The target is a RimJ/RimL family protein N-acetyltransferase from Chloroflexota: MFSHRIGEDTELRFHHERHADELFVLVDRNRAYLRKWFPWLDGTVTADDGRGLIKVLLESFGRGELPLLGIWHLGKLVGTVGFTRVNSSNTAAKIGCWISEDQQGKGLITRACTAMIAYGFNELDNNRIVIRTAVDNLPSRAVPECLGFTYEGTECQSEWHYDHFKDVAAYSMLADEWRNLEQS

The starting design is a minibinder of 66 residues: NEREEEIEEIYELLRKMLKALRRHHEETGESLEELERKIKNARAHFFFFAQFDPEEFEEFKKALQQ

Structure prediction before any mutation:
């Protein structure tokens, strides 16, 4: 039986309905932290909201569309990673990722993103993968910078964040650039 | 055991999703090329993130087409 681990102690898995309550608890426990950077927290208020989200994600996964996955570390669900936007006509995708605040500093985000990037280029034949993050989210900006993404610029006021606009730093990786990095 | 139960759940999820994908194609009028691309991507999703053997996916897909 194959295992799709991204390290000795970490793996990516699809979100199953039986884990919906665990995912909601994880989101709710990290709500203040996540709300600082993600605009969707107010739409996930109850456990029923979490179950509804899981159903949508499973349907997209099963249709071969958005693969939004759980990050499991030491047998516990600690975060999510996946493509939050896919443009099949342009063979392009955008990665989104977060982990629980108490799991930071272990390289989990970088490993999870690396696995998704390789998956997108090698298995889904994507040409372009994008990471977008708020310009003032320095820890999040370090991820595409560490992975060798090209900084494409600042998208001024491109994201509404509850009550104000945020500037967004846009980073990209092209398939040819990724293959060159793997060969190094 | 727990792994056998997970595999059975994966089989049921796969059956439901492949049928839903076919129905979606029929209702939306997407090309056969677009359908095959989505099936190929679903096969990869299940292999890498649900630990479902690609060879079993192909056998399962053939059975649904008959």
């Amino acid at each position: 039986m194959f295992s799709h681990r991204i390290g000795e102690d970490t793996e990516l898995r699809f979100h199953h309905e039986r884990h919906a309550d665990e995912l909601f608890v994880l989101v709710d426990r990290n709500r203040a932290y996540l709300r600082k950077w993600f605009p969707w927290l107010d739409g996930t208020v109850t456990a029923d909201d979490g179950r509804g989200l899981i159903k949508v994600l499973l349907e997209s996964f099963g249709r071969g569309e958005l693969p939004l996955l759980g990050i499991w570390h030491l047998g516990k669900l600690v975060g999510t990673v996946g493509f939050t936007r896919v443009n099949s006509s342009n063979t392009a995708a955008k990665i989104g990722c977060w982990i629980s605040e108490d799991q930071q500093g272990k390289g989990l985000i970088t490993r999870a993103c690396t696995a998704m990037i390789a998956y997108g280029f090698n298995e889904l034949d994507n040409n372009r993968i994008v990471i977008r993050t708020a310009v003032d989210n320095l820890p999040s900006r370090a991820v595409p910078e560490c992975l060798g993404f090209t900084y494409e610029g600042t998208e001024c006021q491109s994201e509404w964040h509850y009550d104000h606009f945020k500037d967004v730093a846009a980073y990209s990786m092209l398939a040819d650039e990724w293959r060159n990095l793997e060969q190094s | 055991n727990e792994r056998e139960e997970e595999i059975e759940e994966i089989y049921e999820l796969l059956r439901k999703m492949l049928k839903a994908l076919r129905r979606h194609h029929e209702e939306t009028g997407e090309s056969l090329e677009e359908l095959e691309r989505k099936i190929k991507n679903a096969r990869a999703h299940f292999f890498f993130f649900a630990q479902f053997d690609p060879e079993e996916f192909e056998e399962f897909k053939k059975a649904l087409q008959q």

The site is a hydrophobic patch around target F14, L58, F61 and Y119, bordered by charged residues and the target's N-terminus. Binder helix 1 contributes L13 and M17, and helix 2 contributes the cluster from H45 to F49. All structures and binding outcomes here are predicted, not measured. Each design is compared with the parent, the best design so far, and residues belong to the binder unless assigned to the target.

The predicted outcome of E6→K, L21→A and F47→W is a large loss of binding. In the parent, E6 forms a salt bridge with target R18, L21 touches target R63, and F47 meets target F2. The variant cannot be placed reliably, so repulsion between K6 and the arginine is only a plausible cause.

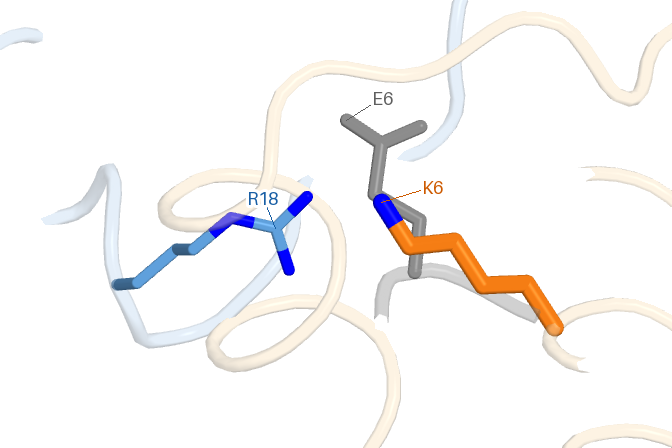
E6→K is overlaid on the parent's pose, with the old side chain gray, the new one orange and target R18 blue. Here and below, any dashes link polar atoms that lie close in one sampled model; the description keeps to bonds found in a majority of the models.

In the R3→E, K40→R, Q51→I variant, the modelled hold on the target is far weaker. Previously K40 pairs with target D125, while Q51 and, faintly, R3 touch target M1. No dependable complex emerges, and these contacts do not identify the cause.

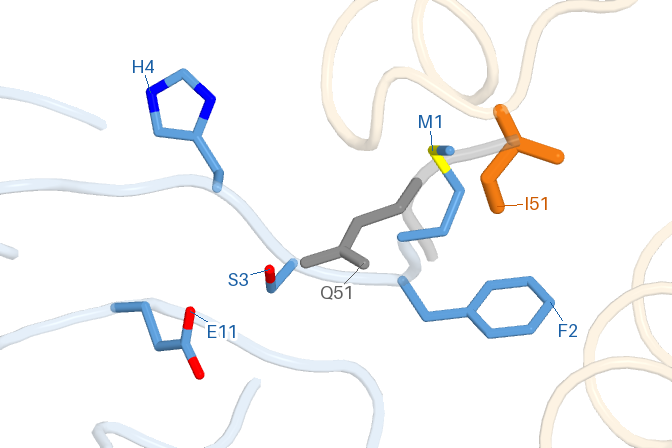
Q51→I is shown with target M1, F2, S3 and H4.

Together, R3→Q, E9→R, F46→I and F49→M sharply reduce predicted binding. The parent's E9 pairs with target R18, F46 covers target F61 and G62, and F49 sits among target L12, F61, L69 and Y119. The new arrangement is uncertain, but reversing a charge and removing two rings could cost both attraction and packing.

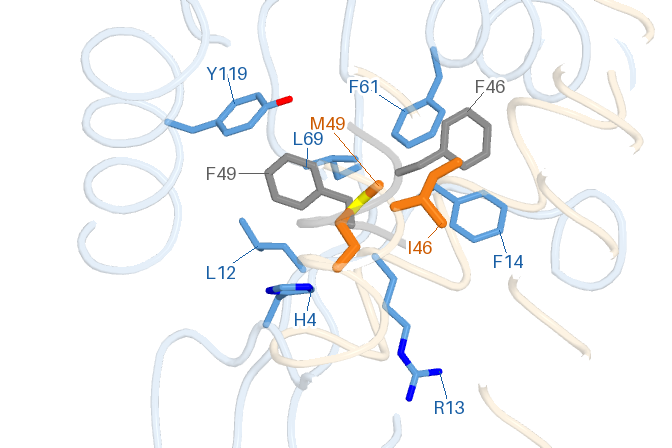
F49→M and F46→I are overlaid on the parent's pose near target L12, F14, F61 and Y119.

When I10→L, R43→Y and F48→Y are introduced, the complex is predicted to be tighter. Whereas I10 has no steady partner, L10 reaches target F2 and H16. Y48 keeps the old contacts with target Y119 and E123 and adds target H4, a partly polar setting that may suit its hydroxyl. Position 43 makes no lasting contact in either form.

The binder also shifts: R3, E6 and I7 gather on target F2, while M17 leaves target G62, L21 leaves target R63, and K38 loses its salt bridge to target E65. No single substitution can be credited, and all three pass into the new parent.

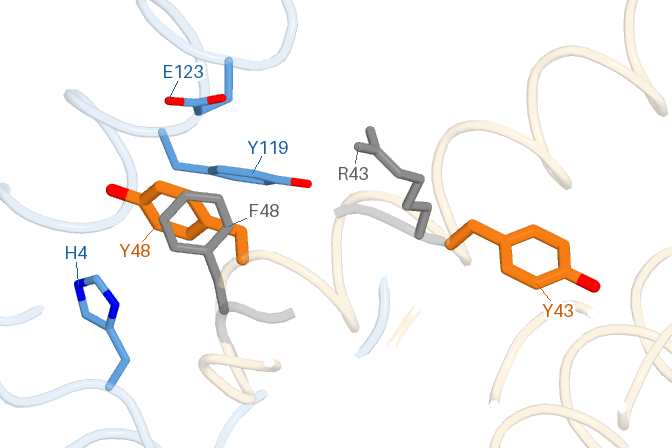
F48→Y and R43→Y are shown with target H4, Y119 and E123.

The E9→Y, H24→R, E34→Y, F49→T variant is expected to bind far more weakly than this parent. There, F49 nestles among target H4, L12, F14, L69, M116 and Y119, E9 pairs with target R18, and H24 lies on target G62 and R63. No reliable pose is found. Threonine may underfill the pocket, and tyrosine cannot supply the salt bridge.

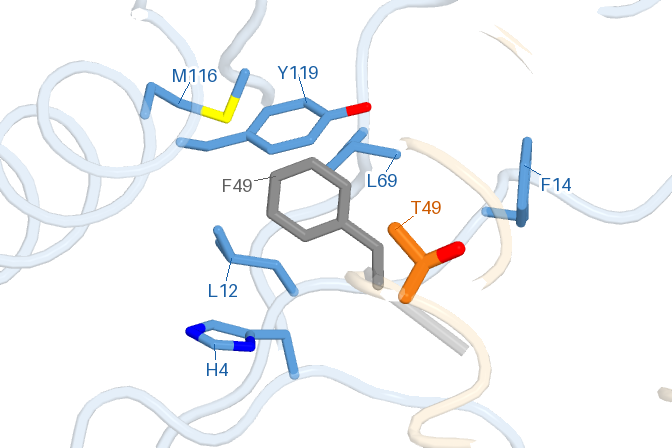
F49→T is shown among target H4, L12, F14, L69, M116 and Y119.

For E34→L, F46→H and A50→V, the computed result is a large loss, with no settled binding geometry. In the parent, E34 only grazes target S88, but F46 rests on target F14 and A50 on target F2. A more polar ring or a branched replacement for alanine may disturb this packing.

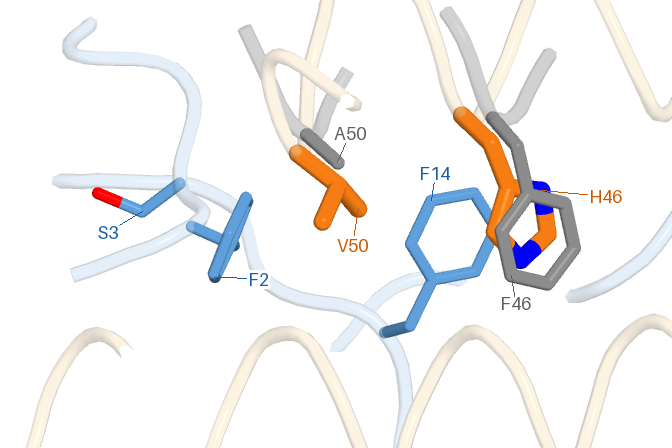
A50→V and F46→H are overlaid on the parent's pose beside target F2, S3 and F14.

With L13→F, K38→A and F46→W, the predicted hold is much weaker. Both L13 and F46 contact target F14 in the parent, while K38 merely brushes the surface. Enlarging two neighbors of the same ring could crowd it, although the model is too uncertain to show this.

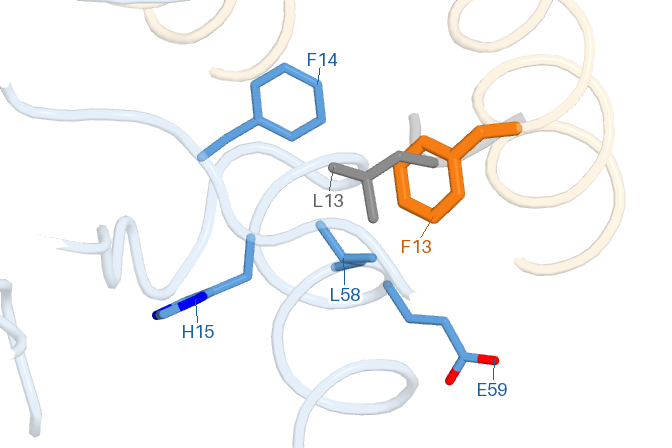
L13→F is shown with target F14, H15, L58 and E59.

In this binder, E6→D, Q51→D and E56→G greatly reduce computed binding and leave the pose unresolved. The parent's E6 and E56 both lie against target F2, and Q51 hydrogen-bonds to target H4. Shorter side chains may fail to reach this end of the target.

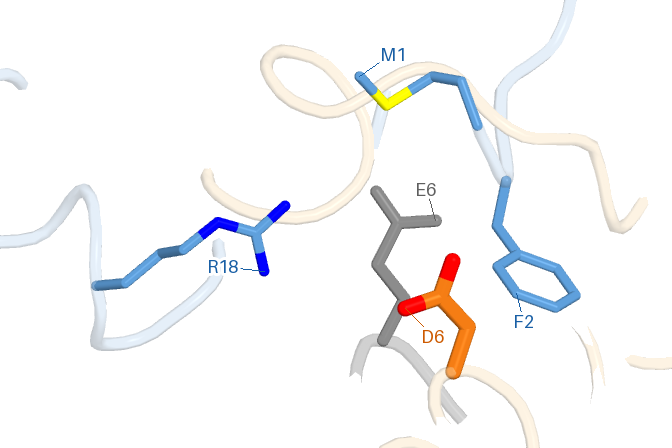
E6→D is overlaid on the parent's pose near target M1, F2 and R18.

Introducing E9→A, L13→N and M17→L makes the modelled complex far weaker. Beforehand, E9 pairs with target R18, L13 touches target F14, and M17 spans target L58 and F61. New contacts cannot be assigned, but losing the charge and putting an amide on a hydrophobic surface are likely liabilities.

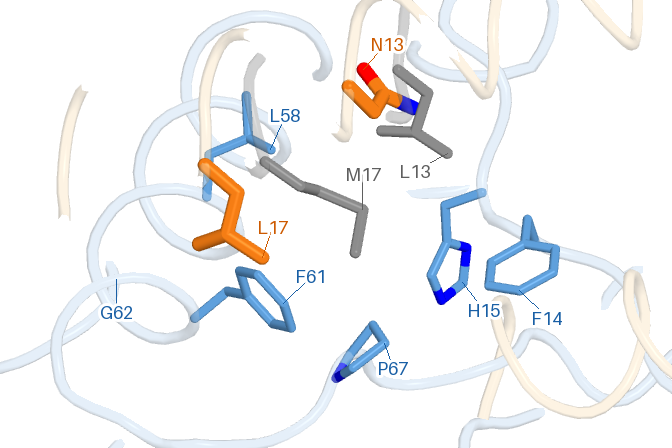
M17→L and L13→N are overlaid on the parent's pose beside target F14, L58 and F61.

The E5→R, R23→K, N41→Q, F52→M variant is expected to bind more strongly than the parent. R5 now touches target R18 despite their like charges, K23 grazes target E59, and position 41 loses faint contacts with target Y119 and L124. M52 takes over from F52 against target F2. Elsewhere, M17 gains target L68, H45 trades target P67 for target F61, and A50 and E56 release target F2. These mixed changes do not clearly explain the gain. This design becomes the parent.

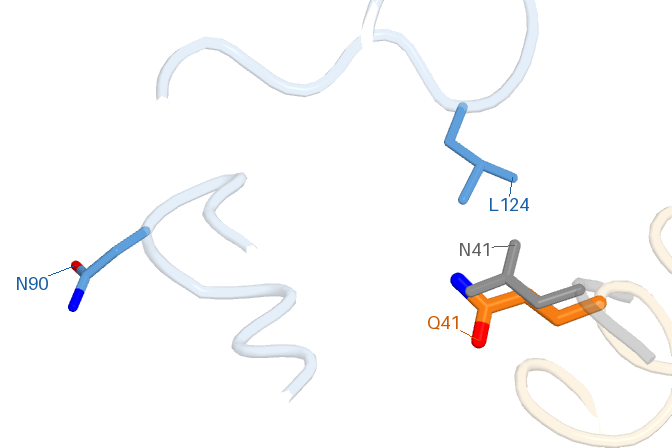
N41→Q is shown with target N90 and L124.

The predicted effect of E9→N, L21→K, H24→D and Y48→L is a large loss, with no trustworthy pose. In the parent, L21 and H24 cover target F61 through R63, where new charges may be unwelcome. The E9 salt bridge also disappears, as does the ring that contacts target H4, Y119 and E123.

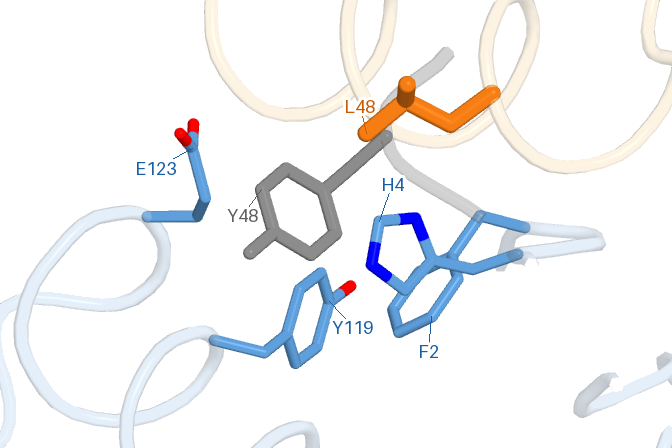
Y48→L is shown with target F2, H4, Y119 and E123.

In the K16→R, E34→V, F49→N variant, the computed hold is far weaker and the binder's placement uncertain. Arginine could in principle preserve the salt bridge from K16 to target E17, and E34 is peripheral. Suspicion therefore falls on the small, polar asparagine in the hydrophobic pocket that F49 fills.

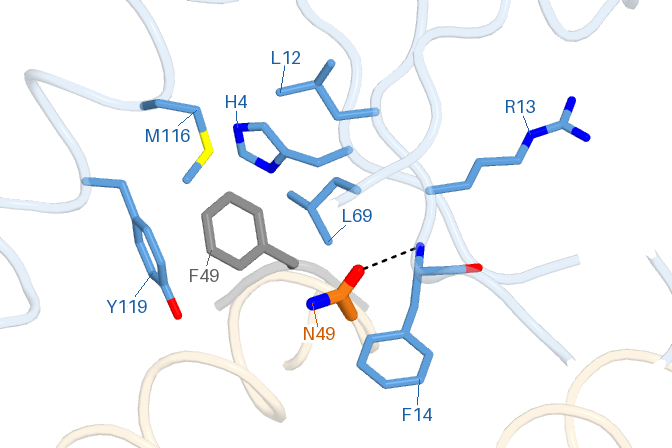
F49→N is shown among target L12, F14, L69, M116 and Y119.

Combining K16→V, A42→I and H45→M greatly reduces predicted binding. V16 keeps contact with target L58 but loses the salt bridge, and I42 stays on target F61. M45 still touches target F61 and Y119, but exchanges target L66 and L124 for target F14 and L68. It also lacks the hydrogen bonds from H45 to target Y119, suggesting that hydrophobic contact alone is insufficient here.

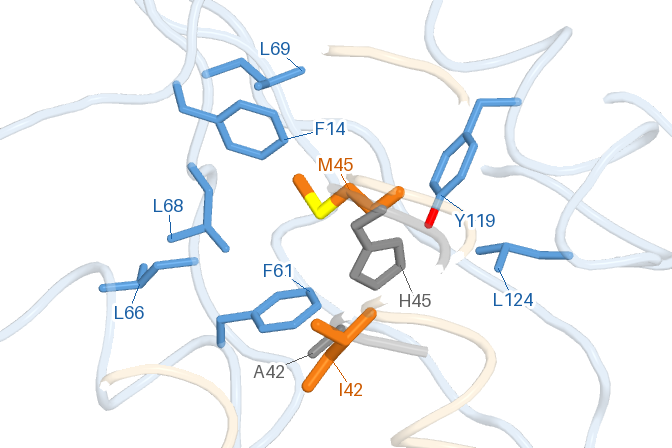
H45→M and A42→I are shown with target F14, F61, L68 and Y119.

When E9→D, L10→K, L21→Y and Y48→K are introduced, the predicted complex is much weaker and has no well-defined geometry. Lysines replace side chains that lie against rings, L10 on target F2 and H16 and Y48 on target H4 and Y119, where shielding a charge from water may be costly. A shorter acid at target R18 or extra bulk at target F61 could also contribute.

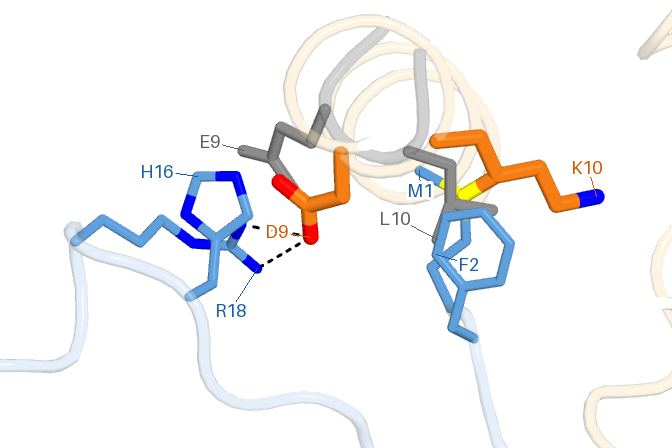
E9→D and L10→K are shown with target M1, F2, H16 and R18.

The I7→S, F49→Y, Q51→F variant is expected to bind far more weakly than the parent. There, I7 touches target F2 and Q51 hydrogen-bonds to target H4. Serine offers less hydrophobic surface, and the pocket around F49 may not accommodate a hydroxyl, but no dependable structure is available to check either idea.

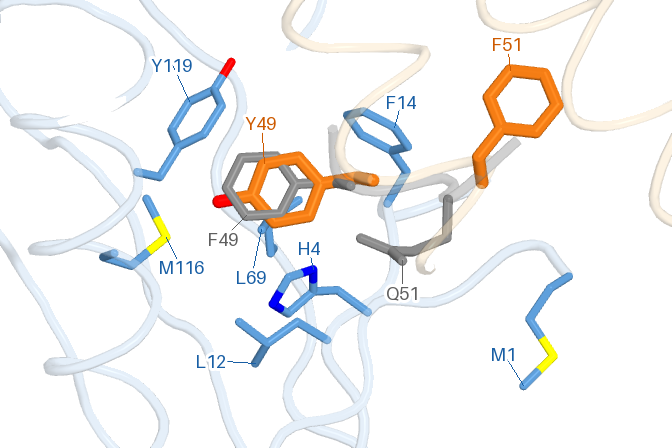
F49→Y and Q51→F are shown with target M1, H4, L12, F14 and Y119.

The predicted outcome of I7→F, K16→Q and Q51→G is an improvement. F7 keeps the contact with target F2, now ring against ring. Q16 stays on target L58 without the salt bridge to target E17, and G51 gives up the hydrogen bond to target H4, so neither interaction appears essential.

Meanwhile, A50 gains a backbone hydrogen bond with target S3, E6 bonds to the backbone of target F2, and E2 pairs with target R18. R5 no longer rests on that arginine, and F46 leaves target F14. Glycine's flexibility may let the backbones approach, though its effect is not isolated. All three substitutions are carried forward.

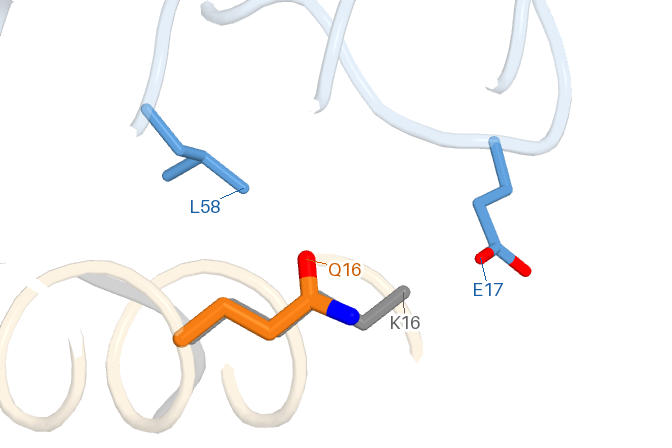
K16→Q is shown with target E17 and L58.

With R3→M, L10→R and K38→H, the modelled hold is far weaker. Position 3 loses target F2, while R10 keeps it and bonds to its backbone but abandons target H16. H38 gains target R63 and G64. The additions apparently do not offset the losses, which include the E2 salt bridge, the E6 hydrogen bond and the contact of M17 with target L68.

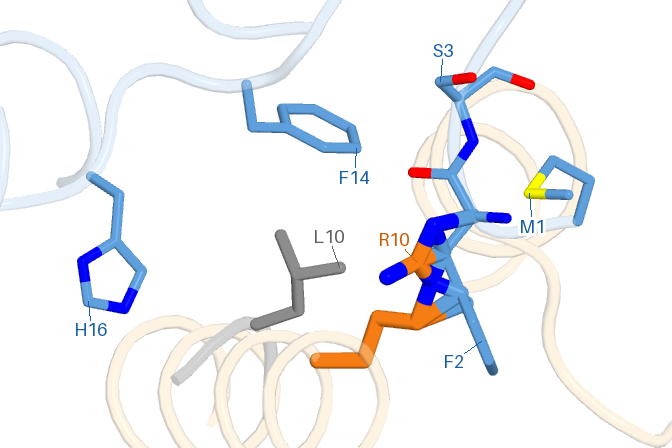
L10→R is shown with target F2, S3, F14 and H16.

The best design, predicted to bind far better than the start and with a confidently modelled interface, carries E5→R, I7→F, I10→L, K16→Q, R23→K, N41→Q, R43→Y, F48→Y, Q51→G and F52→M: NEREREFEELYELLRQMLKALRKHHEETGESLEELERKIKQAYAHFFYFAGMDPEEFEEFKKALQQ

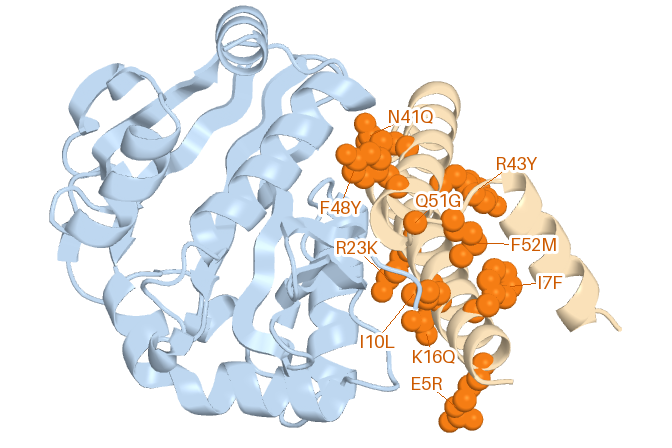
The final complex shows the target in pale blue and the binder in pale orange, with side chains changed from the start as orange spheres.

The predictions favor an aromatic core on helix 2: phenylalanine at 49 in the pocket lined by target L12, F14, L69 and M116, histidine at 45 to hydrogen-bond with target Y119, and tyrosine at 48 beside target H4. On helix 1, they favor hydrophobic F7 and L10 against target F2, L13 on target F14, M17 and L21 on target F61, and glutamate at 9 facing target R18. Hydrogen bonds from E6 and A50 to the target's N-terminal backbone complete the interface, with glycine accepted at 51.

The predictions argue against replacing F49, F46, H45 or E9, shortening E6, and placing positive charge at 10, 21 or 48. Because every design changes several residues at once, each of these preferences is an inference from combined substitutions.